Design review of a minibinder against adenylyl-sulfate kinase

The target is a bacterial adenylyl-sulfate kinase.

Target sequence: MGQVYWITGLSGAGKTTIGKFFYEKLRRKYANTVFLDGDMLREVFGNDLGYSDADRRKCAMRYSNLCNLLQKQGIHVICCTISMFDSVRKWNREHIENYHEIYVKVSDKTLHDRDQKGLYSRYQNGEEKELAGFQVGIELPQNPDLILLNDGEKTPEEQADIILDNCCF

Starting binder sequence: MEERLKKAVRKLAQRILMKILDKYLNHGEEPDPKEVKVIQEVFDILNDGSLSPEEKYAKIKKAFEEVSDDDDLFDFDLN

A model of the two together, with the target as the first chain:
């Protein structure tokens, strides 16, 4: 069975950057390792779901089921996604063997500073609906396996090393 | 040309992955290790910044041809 590293956090928290550094480190030891992020995953599924609460929950469950499919075949999965729903995290813990829940947490100030231009750009491109609906339906992780504080005191590579040190198999 | 090739790579990856994933994620079929390996290979190729769009297209096409005879997924002209 492979390992699943579910790296979650709000838009602009730095999940994908940290996840890529962790992926590169893990991949050097284990060739059967795959990197997934929410934007790539939406494209892979044909961009058929929007950003309503119902559609975001469907996307999150797709990502969870894909992670489970891959890990059952001995593939390690690093999945960087917002997908902040208690029901999804509960499903993951109940159905995914070797599930590691990693919450990349930033202060409101850091999140606001990083996300303002991204939020504005996504709204102009039609992506704002997702951010507005997502923030209303946000269910923050209550019991993650690891919290990464990502307000700039540590580099993304140092954050990836923390994952290696605390979620190693 | 490069923009057209990048779009062709993304469309090919989408068609292959949707064809494989639909039966496992939406229809509850048992995983075939060969097809799951193609899923991993496609994601690896998409994430490989050292490959040109032409190289990505060729590698994705080859990975899928090892598990399928469906040639209609390769309608895009690369040249």

All structures and outcomes here are computed predictions, and none has been tested by experiment.

The first candidate makes Arg10Lys, Leu17Gln and Tyr24Leu in the starting design, which serves as the baseline, and scores far below it. In the baseline, these first-helix residues form a salt bridge with target Glu43 and pack against target Val44 and Leu69, respectively. The candidate has no reliable predicted placement. A polar glutamine may suit the hydrophobic Val44 poorly, but the substitutions cannot be judged separately.

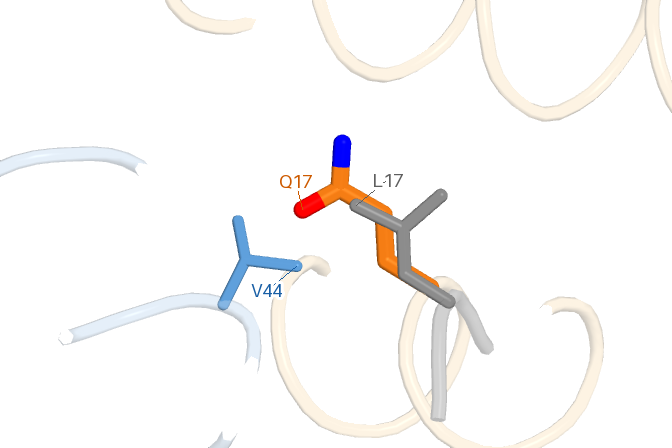
Leu17Gln is laid onto the baseline pose beside target Val44, with the old side chain gray, the new one orange and the target blue. Here and below, any dashes link polar atoms that lie close in one sampled model; the text goes by what most predictions agree on, which may be fewer bonds.

With Gln14His, Asn47Gln and Lys62Ala, the binder scores about level with the baseline, which stays. Binder Gln14 lies against target Gly46, whereas His14 also reaches target Val44 and Phe45 and hydrogen-bonds to the Val44 backbone. Binder Gln47 keeps the asparagine's hold on target Met40 and the Phe35 backbone, and adds packing against Phe35. Binder position 62 makes no lasting contact. The added contacts bring no evident benefit.

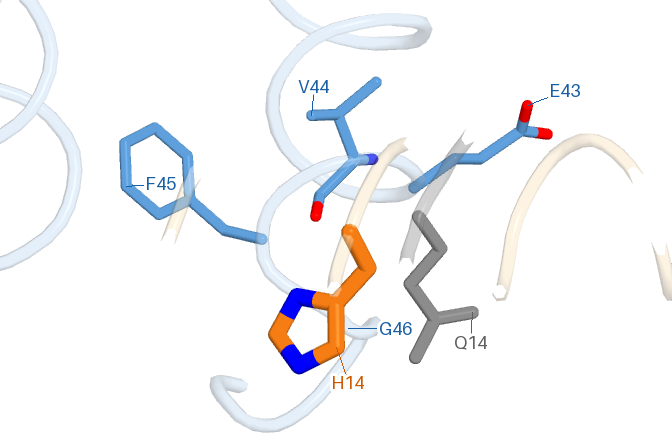
Gln14His is shown with target Glu43, Val44, Phe45 and Gly46.

A candidate carrying Pro33Lys, Asp44Glu and Asn47Gly is expected to be a weaker binder and is set aside. Binder Glu44 keeps the aspartate's charge but loses its salt bridge to target Arg27. Gly47 gives up the contacts with target Phe35 and Met40, and glycine may also loosen the second helix. Lys33 loses only a marginal touch on target Gln73, so the other losses seem likelier causes.

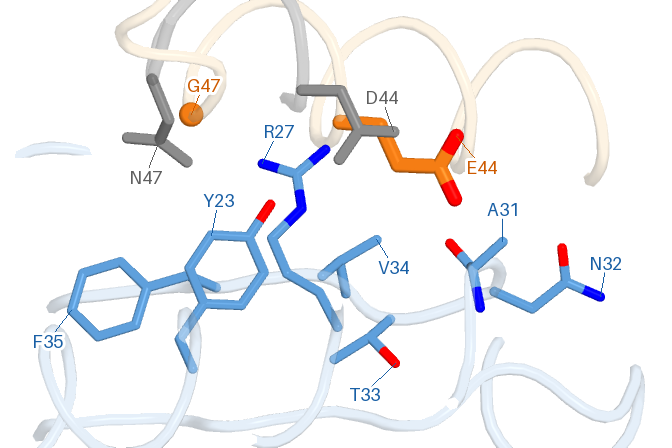
Asp44Glu and Asn47Gly appear near target Tyr23, Arg27, Thr33 and Phe35.

Met18Trp, Pro33Arg and Ile39Val together score below the baseline. Binder Trp18 retains the methionine's contact with target Phe45 and adds target Arg62, while position 33 stays peripheral. Ile39 rests against target Leu70, but the shorter valine only grazes target Leu66 and Leu70. Thinner hydrophobic packing may outweigh the gains, which include a salt bridge from binder Glu30 to target Lys72.

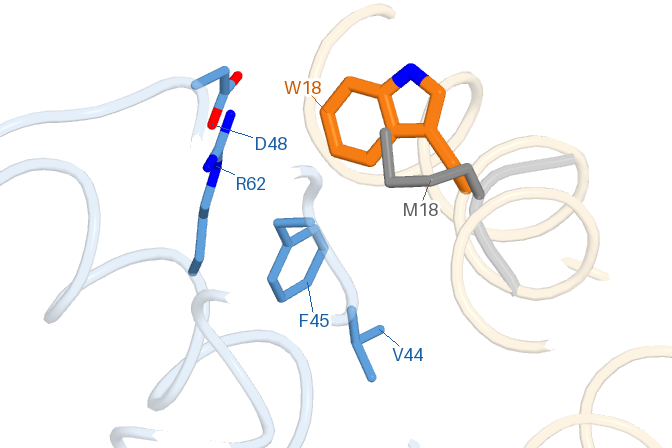
Met18Trp is drawn with target Val44, Phe45, Asp48 and Arg62.

The combination of Leu25Val, Lys37Arg and Asn47Gln scores much like the baseline and is not kept. Binder Val25 meets target Asn65 as leucine does, and Gln47 again adds packing against target Phe35. Unlike the lysine, Arg37 engages the target, hydrogen-bonding to its Asn32 and the backbone of its Gln73 and lying against its Ile75. Such polar bonds may do little more than replace bonds to water.

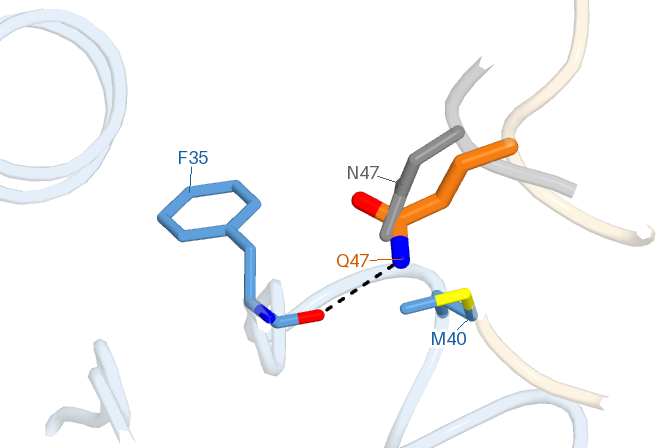
Asn47Gln is shown beside target Phe35 and Met40.

Gln14Phe, Leu17Phe and Phe43Tyr give a candidate expected to be a far weaker binder, with no dependable pose. In the baseline, binder Phe43 sits among target Val34, Leu36, Met40, Leu41, Val44 and Leu66, where a tyrosine hydroxyl could be buried without a partner. The new rings at binder positions 14 and 17 might also crowd the surface around target Gly46 and Val44.

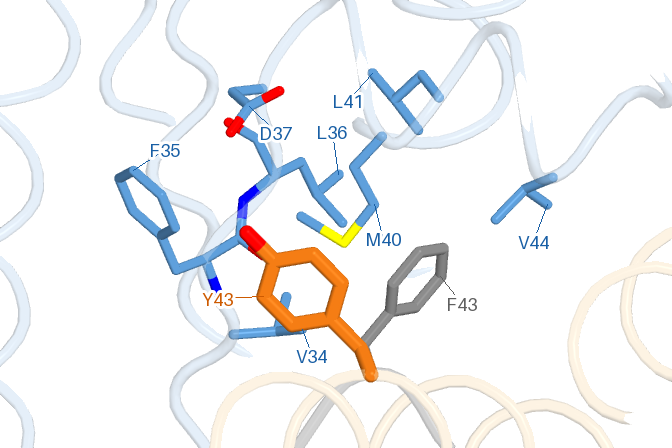
Phe43Tyr is laid onto the baseline pose among target Val34, Leu36, Met40, Leu41 and Val44.

The next candidate, Met18Phe with Pro31Leu and Val36Leu, scores far below the baseline. Binder Pro31 and Val36 originally share target Leu69 and Gln73, and Met18 covers target Phe45. The new contacts are uncertain because the binder cannot be placed with confidence. Leucines may overfill the shared site, and removing proline may relax the loop leading into the second helix.

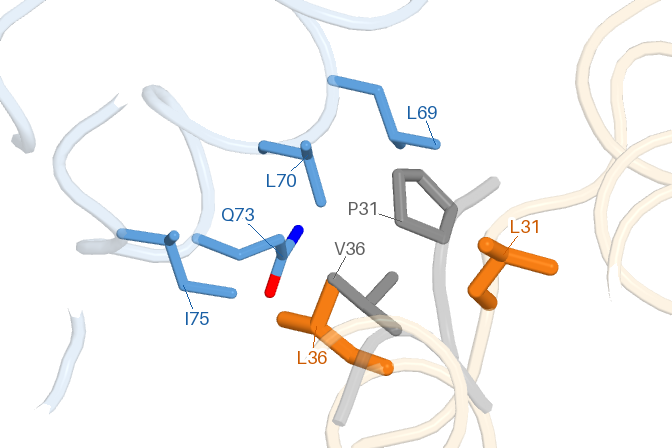
Val36Leu and Pro31Leu appear with target Leu69, Leu70, Gln73 and Ile75.

A much weaker binder is expected from Gln40His, Phe43Leu and Asp44Ala, and no convincing complex emerges. Leucine would fill less of the hydrophobic pocket that binder Phe43 occupies, and alanine cannot make the salt bridge to target Arg27. Histidine also replaces a glutamine that hydrogen-bonds to the backbone of target Ala31. Any of these changes along the second helix could contribute.

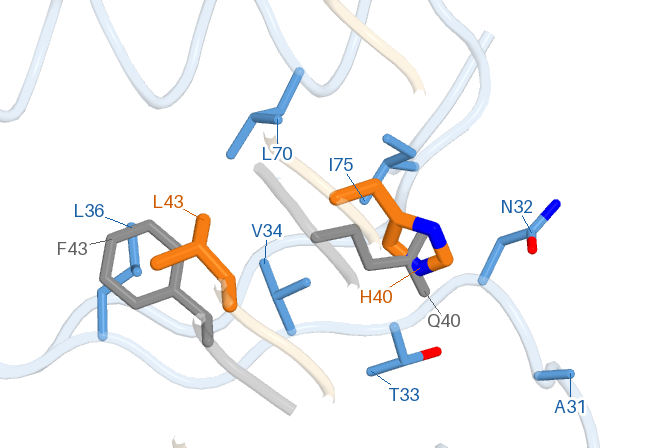
Phe43Leu and Gln40His are shown near target Ala31, Val34, Leu36, Leu70 and Ile75.

Substituting Arg10Asp, Gln14Tyr and Val36Phe leaves the candidate scoring far below the baseline, with its position on the target unresolved. Binder Asp10 would put a negative charge where arginine pairs with target Glu43. Phe36 would need much more room than valine beside target Leu69 and Gln73, and Tyr14 adds bulk near target Gly46. Repulsion and crowding are both plausible.

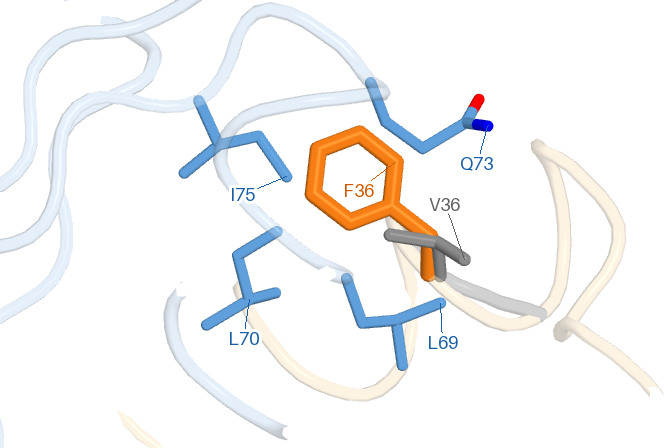
Val36Phe is laid onto the baseline pose by target Leu69, Leu70, Gln73 and Ile75.

The candidate with Gln14His, Tyr24Phe and Gln40Ile scores far below the baseline and lacks a trustworthy pose. Binder His14 has already been tolerated, which directs suspicion to the other substitutions. Phe24 removes the hydroxyl from a ring lying against target Leu69, and the Ile40 side chain cannot hydrogen-bond to target Ala31. The old contacts do not establish why the drop is so large.

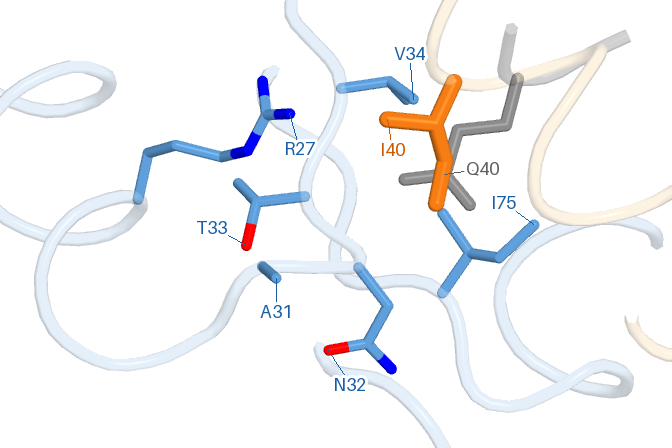
Gln40Ile is drawn with target Ala31, Asn32, Val34 and Ile75.

Phe43Ile, Asp44Glu and Asn47Trp are expected to make a far weaker binder, for which no settled pose is found. A branched isoleucine probably cannot reproduce the fit of the flat Phe43 ring in the target's pocket. Tryptophan replaces a small amide bonded to the backbone of target Phe35, and binder Glu44 has already missed the target Arg27 salt bridge in another candidate.

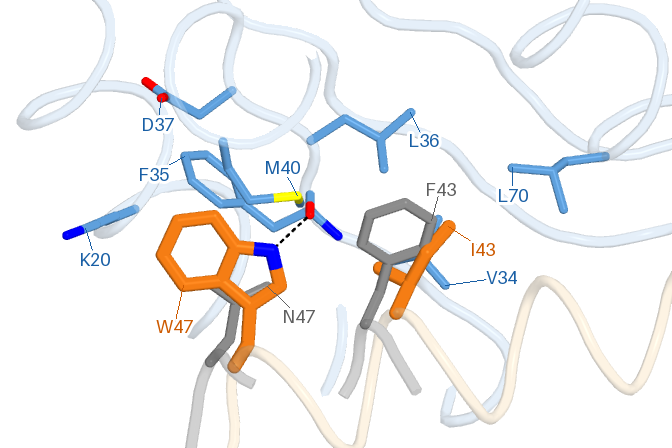
Phe43Ile and Asn47Trp appear among target Val34, Phe35, Leu36, Met40 and Leu70.

With Arg10Gln, Gln14Arg and Pro33Leu, the candidate scores on a par with the baseline and is not adopted. Binder Gln10 loses the salt bridge to target Glu43, while Arg14 packs against target Val44 and Phe45 in place of Gly46. Leu33 remains marginal, and binder Tyr24 gains a hydrogen bond to target Asn68. Either the salt bridge matters little or the new contacts compensate.

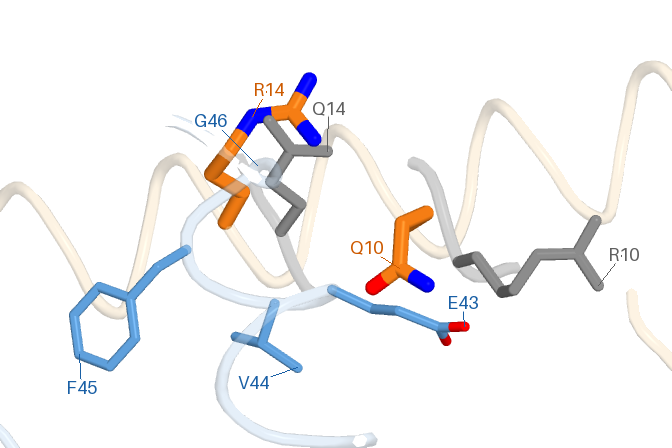
Gln14Arg and Arg10Gln are shown with target Glu43, Val44, Phe45 and Gly46.

Leu25Lys, Pro31Met and Gln40Arg together score far below the baseline, and the predicted placement is unreliable. The original residues lie against target Asn65, Leu69 and Ile75, respectively, among other neighbors. Long, charged side chains may be hard to accommodate at binder positions 25 and 40, and the loop again loses a proline that may hold its shape.

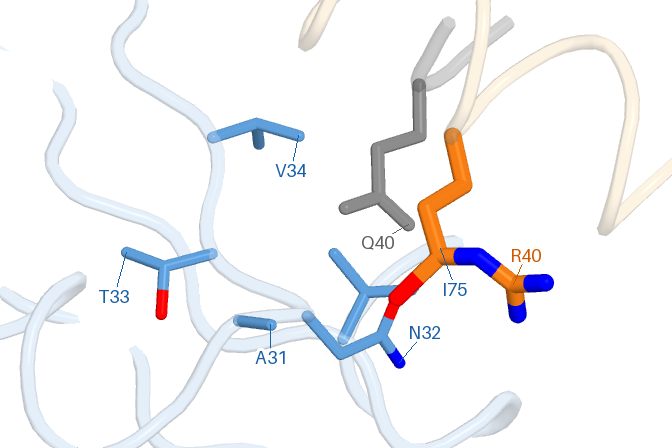
Gln40Arg is drawn near target Ala31, Asn32, Thr33, Val34 and Ile75.

A candidate combining Gln14His, Leu25Val and His27Lys scores above the baseline and replaces it. Binder His14 trades the glutamine's contact with target Gly46 for a hydrogen bond to the target Val44 backbone and packing against target Val44, Asn47 and Asp48. Val25 still meets target Asn65, and position 27 has no lasting contact before or after. Binder Ala13, Leu17 and Met18 gain contacts with target Val44, Phe45 and Arg62, respectively, suggesting a better seated first helix. His14 and Val25 have each appeared in neutral candidates, so no single substitution can take the credit.

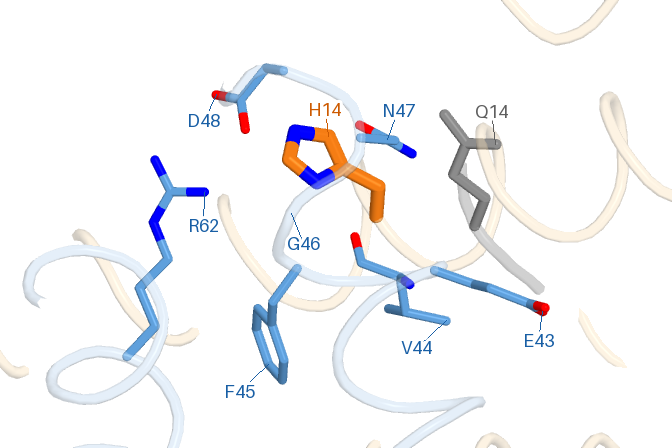
Gln14His is shown with target Val44, Phe45, Gly46, Asn47 and Asp48.

Adding Val42Ile, Asn47Gln and Phe76Leu to the new baseline leaves expected binding about the same, and none is carried forward. Binder positions 42 and 76 do not engage the target consistently in either form. Gln47 preserves the hydrogen bond to the target Phe35 backbone and the packing against target Met40, which fits the unchanged result.

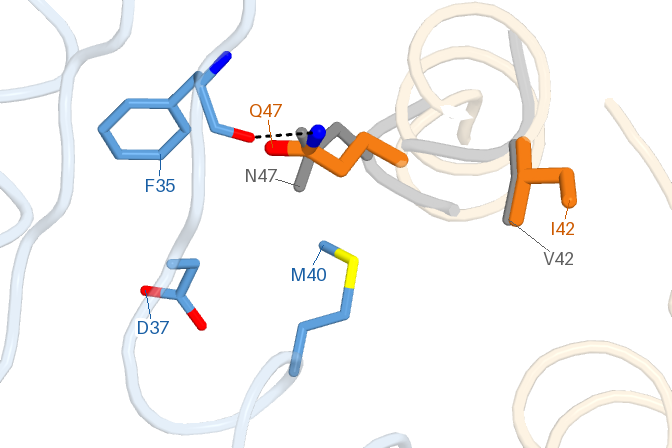
Asn47Gln and Val42Ile appear with target Phe35, Asp37 and Met40.

His14Ile, Leu17Trp and Gln40Leu yield a candidate that scores far below the baseline and has no credible pose. The new side chains at binder positions 14 and 40 cannot keep the hydrogen bonds to the backbones of target Val44 and Ala31. Tryptophan may also be too large for the space Leu17 occupies against target Val44 and Phe45.

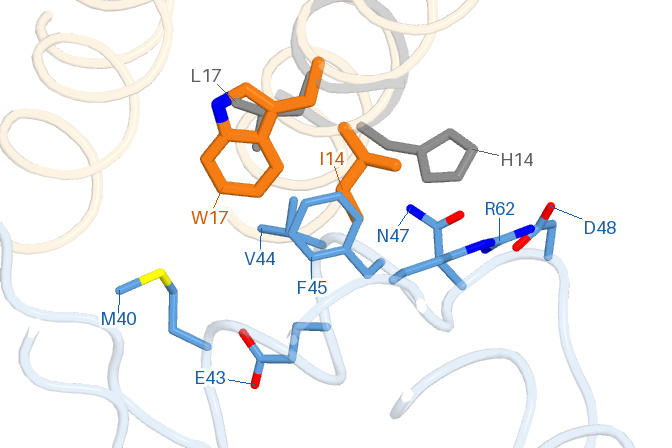
His14Ile and Leu17Trp are laid onto the baseline pose near target Val44, Phe45, Asn47 and Asp48.

With Leu17Val, Gln40Val and Asn47Gln, the candidate is expected to be a stronger binder and becomes the baseline. Binder Val17 keeps the leucine's contacts with target Val44 and Phe45, and Gln47 packs against target Phe35 as well as bonding to its backbone. Val40 gives up the hydrogen bond to target Ala31 and only brushes target Val34, Leu70 and Ile75, so that bond appears dispensable. Binder Phe43 regains contact with target Val44, although some first-helix contacts disappear. The smaller valines may let the helices settle more comfortably, but their effects are not isolated.

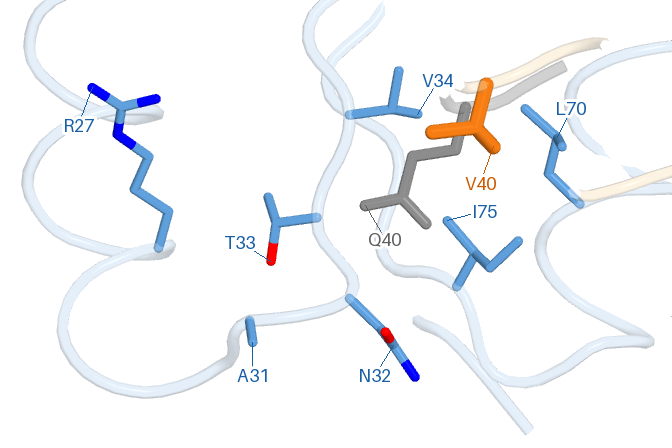
Gln40Val is drawn with target Ala31, Val34, Leu70 and Ile75.

The candidate with His14Ser, Pro33Gln and Gln47Val scores below this baseline and is dropped. Binder Ser14 keeps the bond to the target Val44 backbone and adds one to target Asn47, while Gln33 loses only a faint contact. Binder Val47 still meets target Met40 but loses both the hydrogen bond and the packing with target Phe35. That is a plausible cause, although binder Val36 also loses its contact with target Leu69.

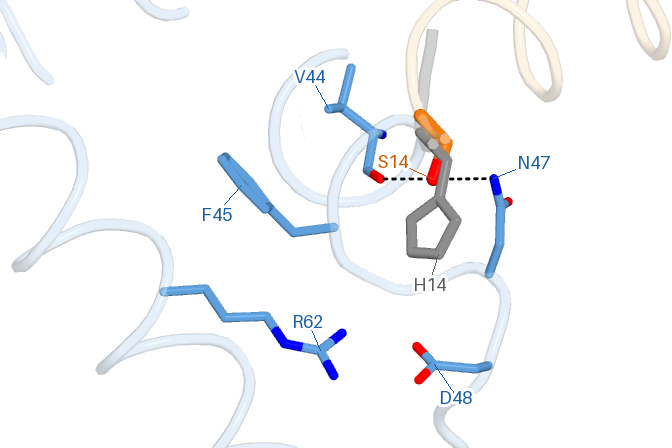
His14Ser is shown beside target Val44, Phe45, Asn47, Asp48 and Arg62.

The best design overall carries Gln14His, Leu17Val, Leu25Val, His27Lys, Gln40Val and Asn47Gln. It scores far above the starting design, and its interface is predicted with confidence.

Final binder sequence: MEERLKKAVRKLAHRIVMKILDKYVNKGEEPDPKEVKVIVEVFDILQDGSLSPEEKYAKIKKAFEEVSDDDDLFDFDLN

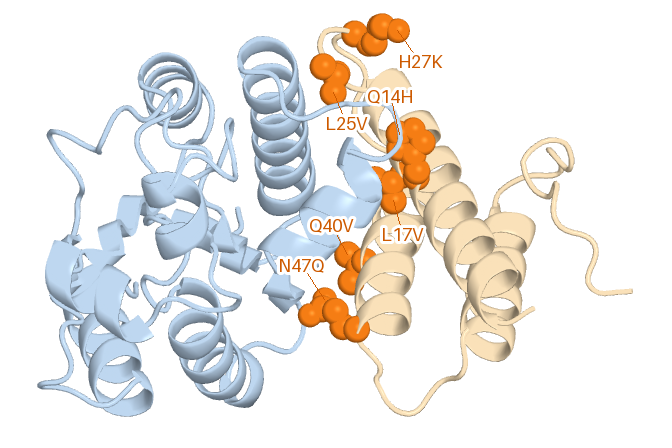
The final complex shows the target in pale blue and the binder in pale orange, with side chains that differ from the start as orange spheres.

The predictions favor a binder that covers this target's hydrophobic surface without crowding it. At the center, binder Phe43 sits among target Leu36, Met40, Leu41, Val44 and Leu66. Binder Val17, Met18 and Leu21 surround target Phe45, Ile39 meets target Leu66, and Tyr24, Pro31 and Val36 gather around target Leu69. Compact valines suit binder positions 17, 25 and 40, at least in combination.

At the edges, the predictions favor polar side chains that reach the target's backbone: histidine at binder position 14 for target Val44, and glutamine or asparagine at binder position 47 for target Phe35. The starting salt bridges seem less important, since the best design does without them, and extra contacts alone do not ensure a gain.

The changes to avoid are replacing binder Phe43 or Pro31, enlarging Val36, putting an aromatic or polar residue at position 17, replacing Gln40 with something bulkier than valine, and removing the amide at position 47. Each caution comes from candidates with several substitutions, so it reflects a pattern in the predictions rather than an isolated effect.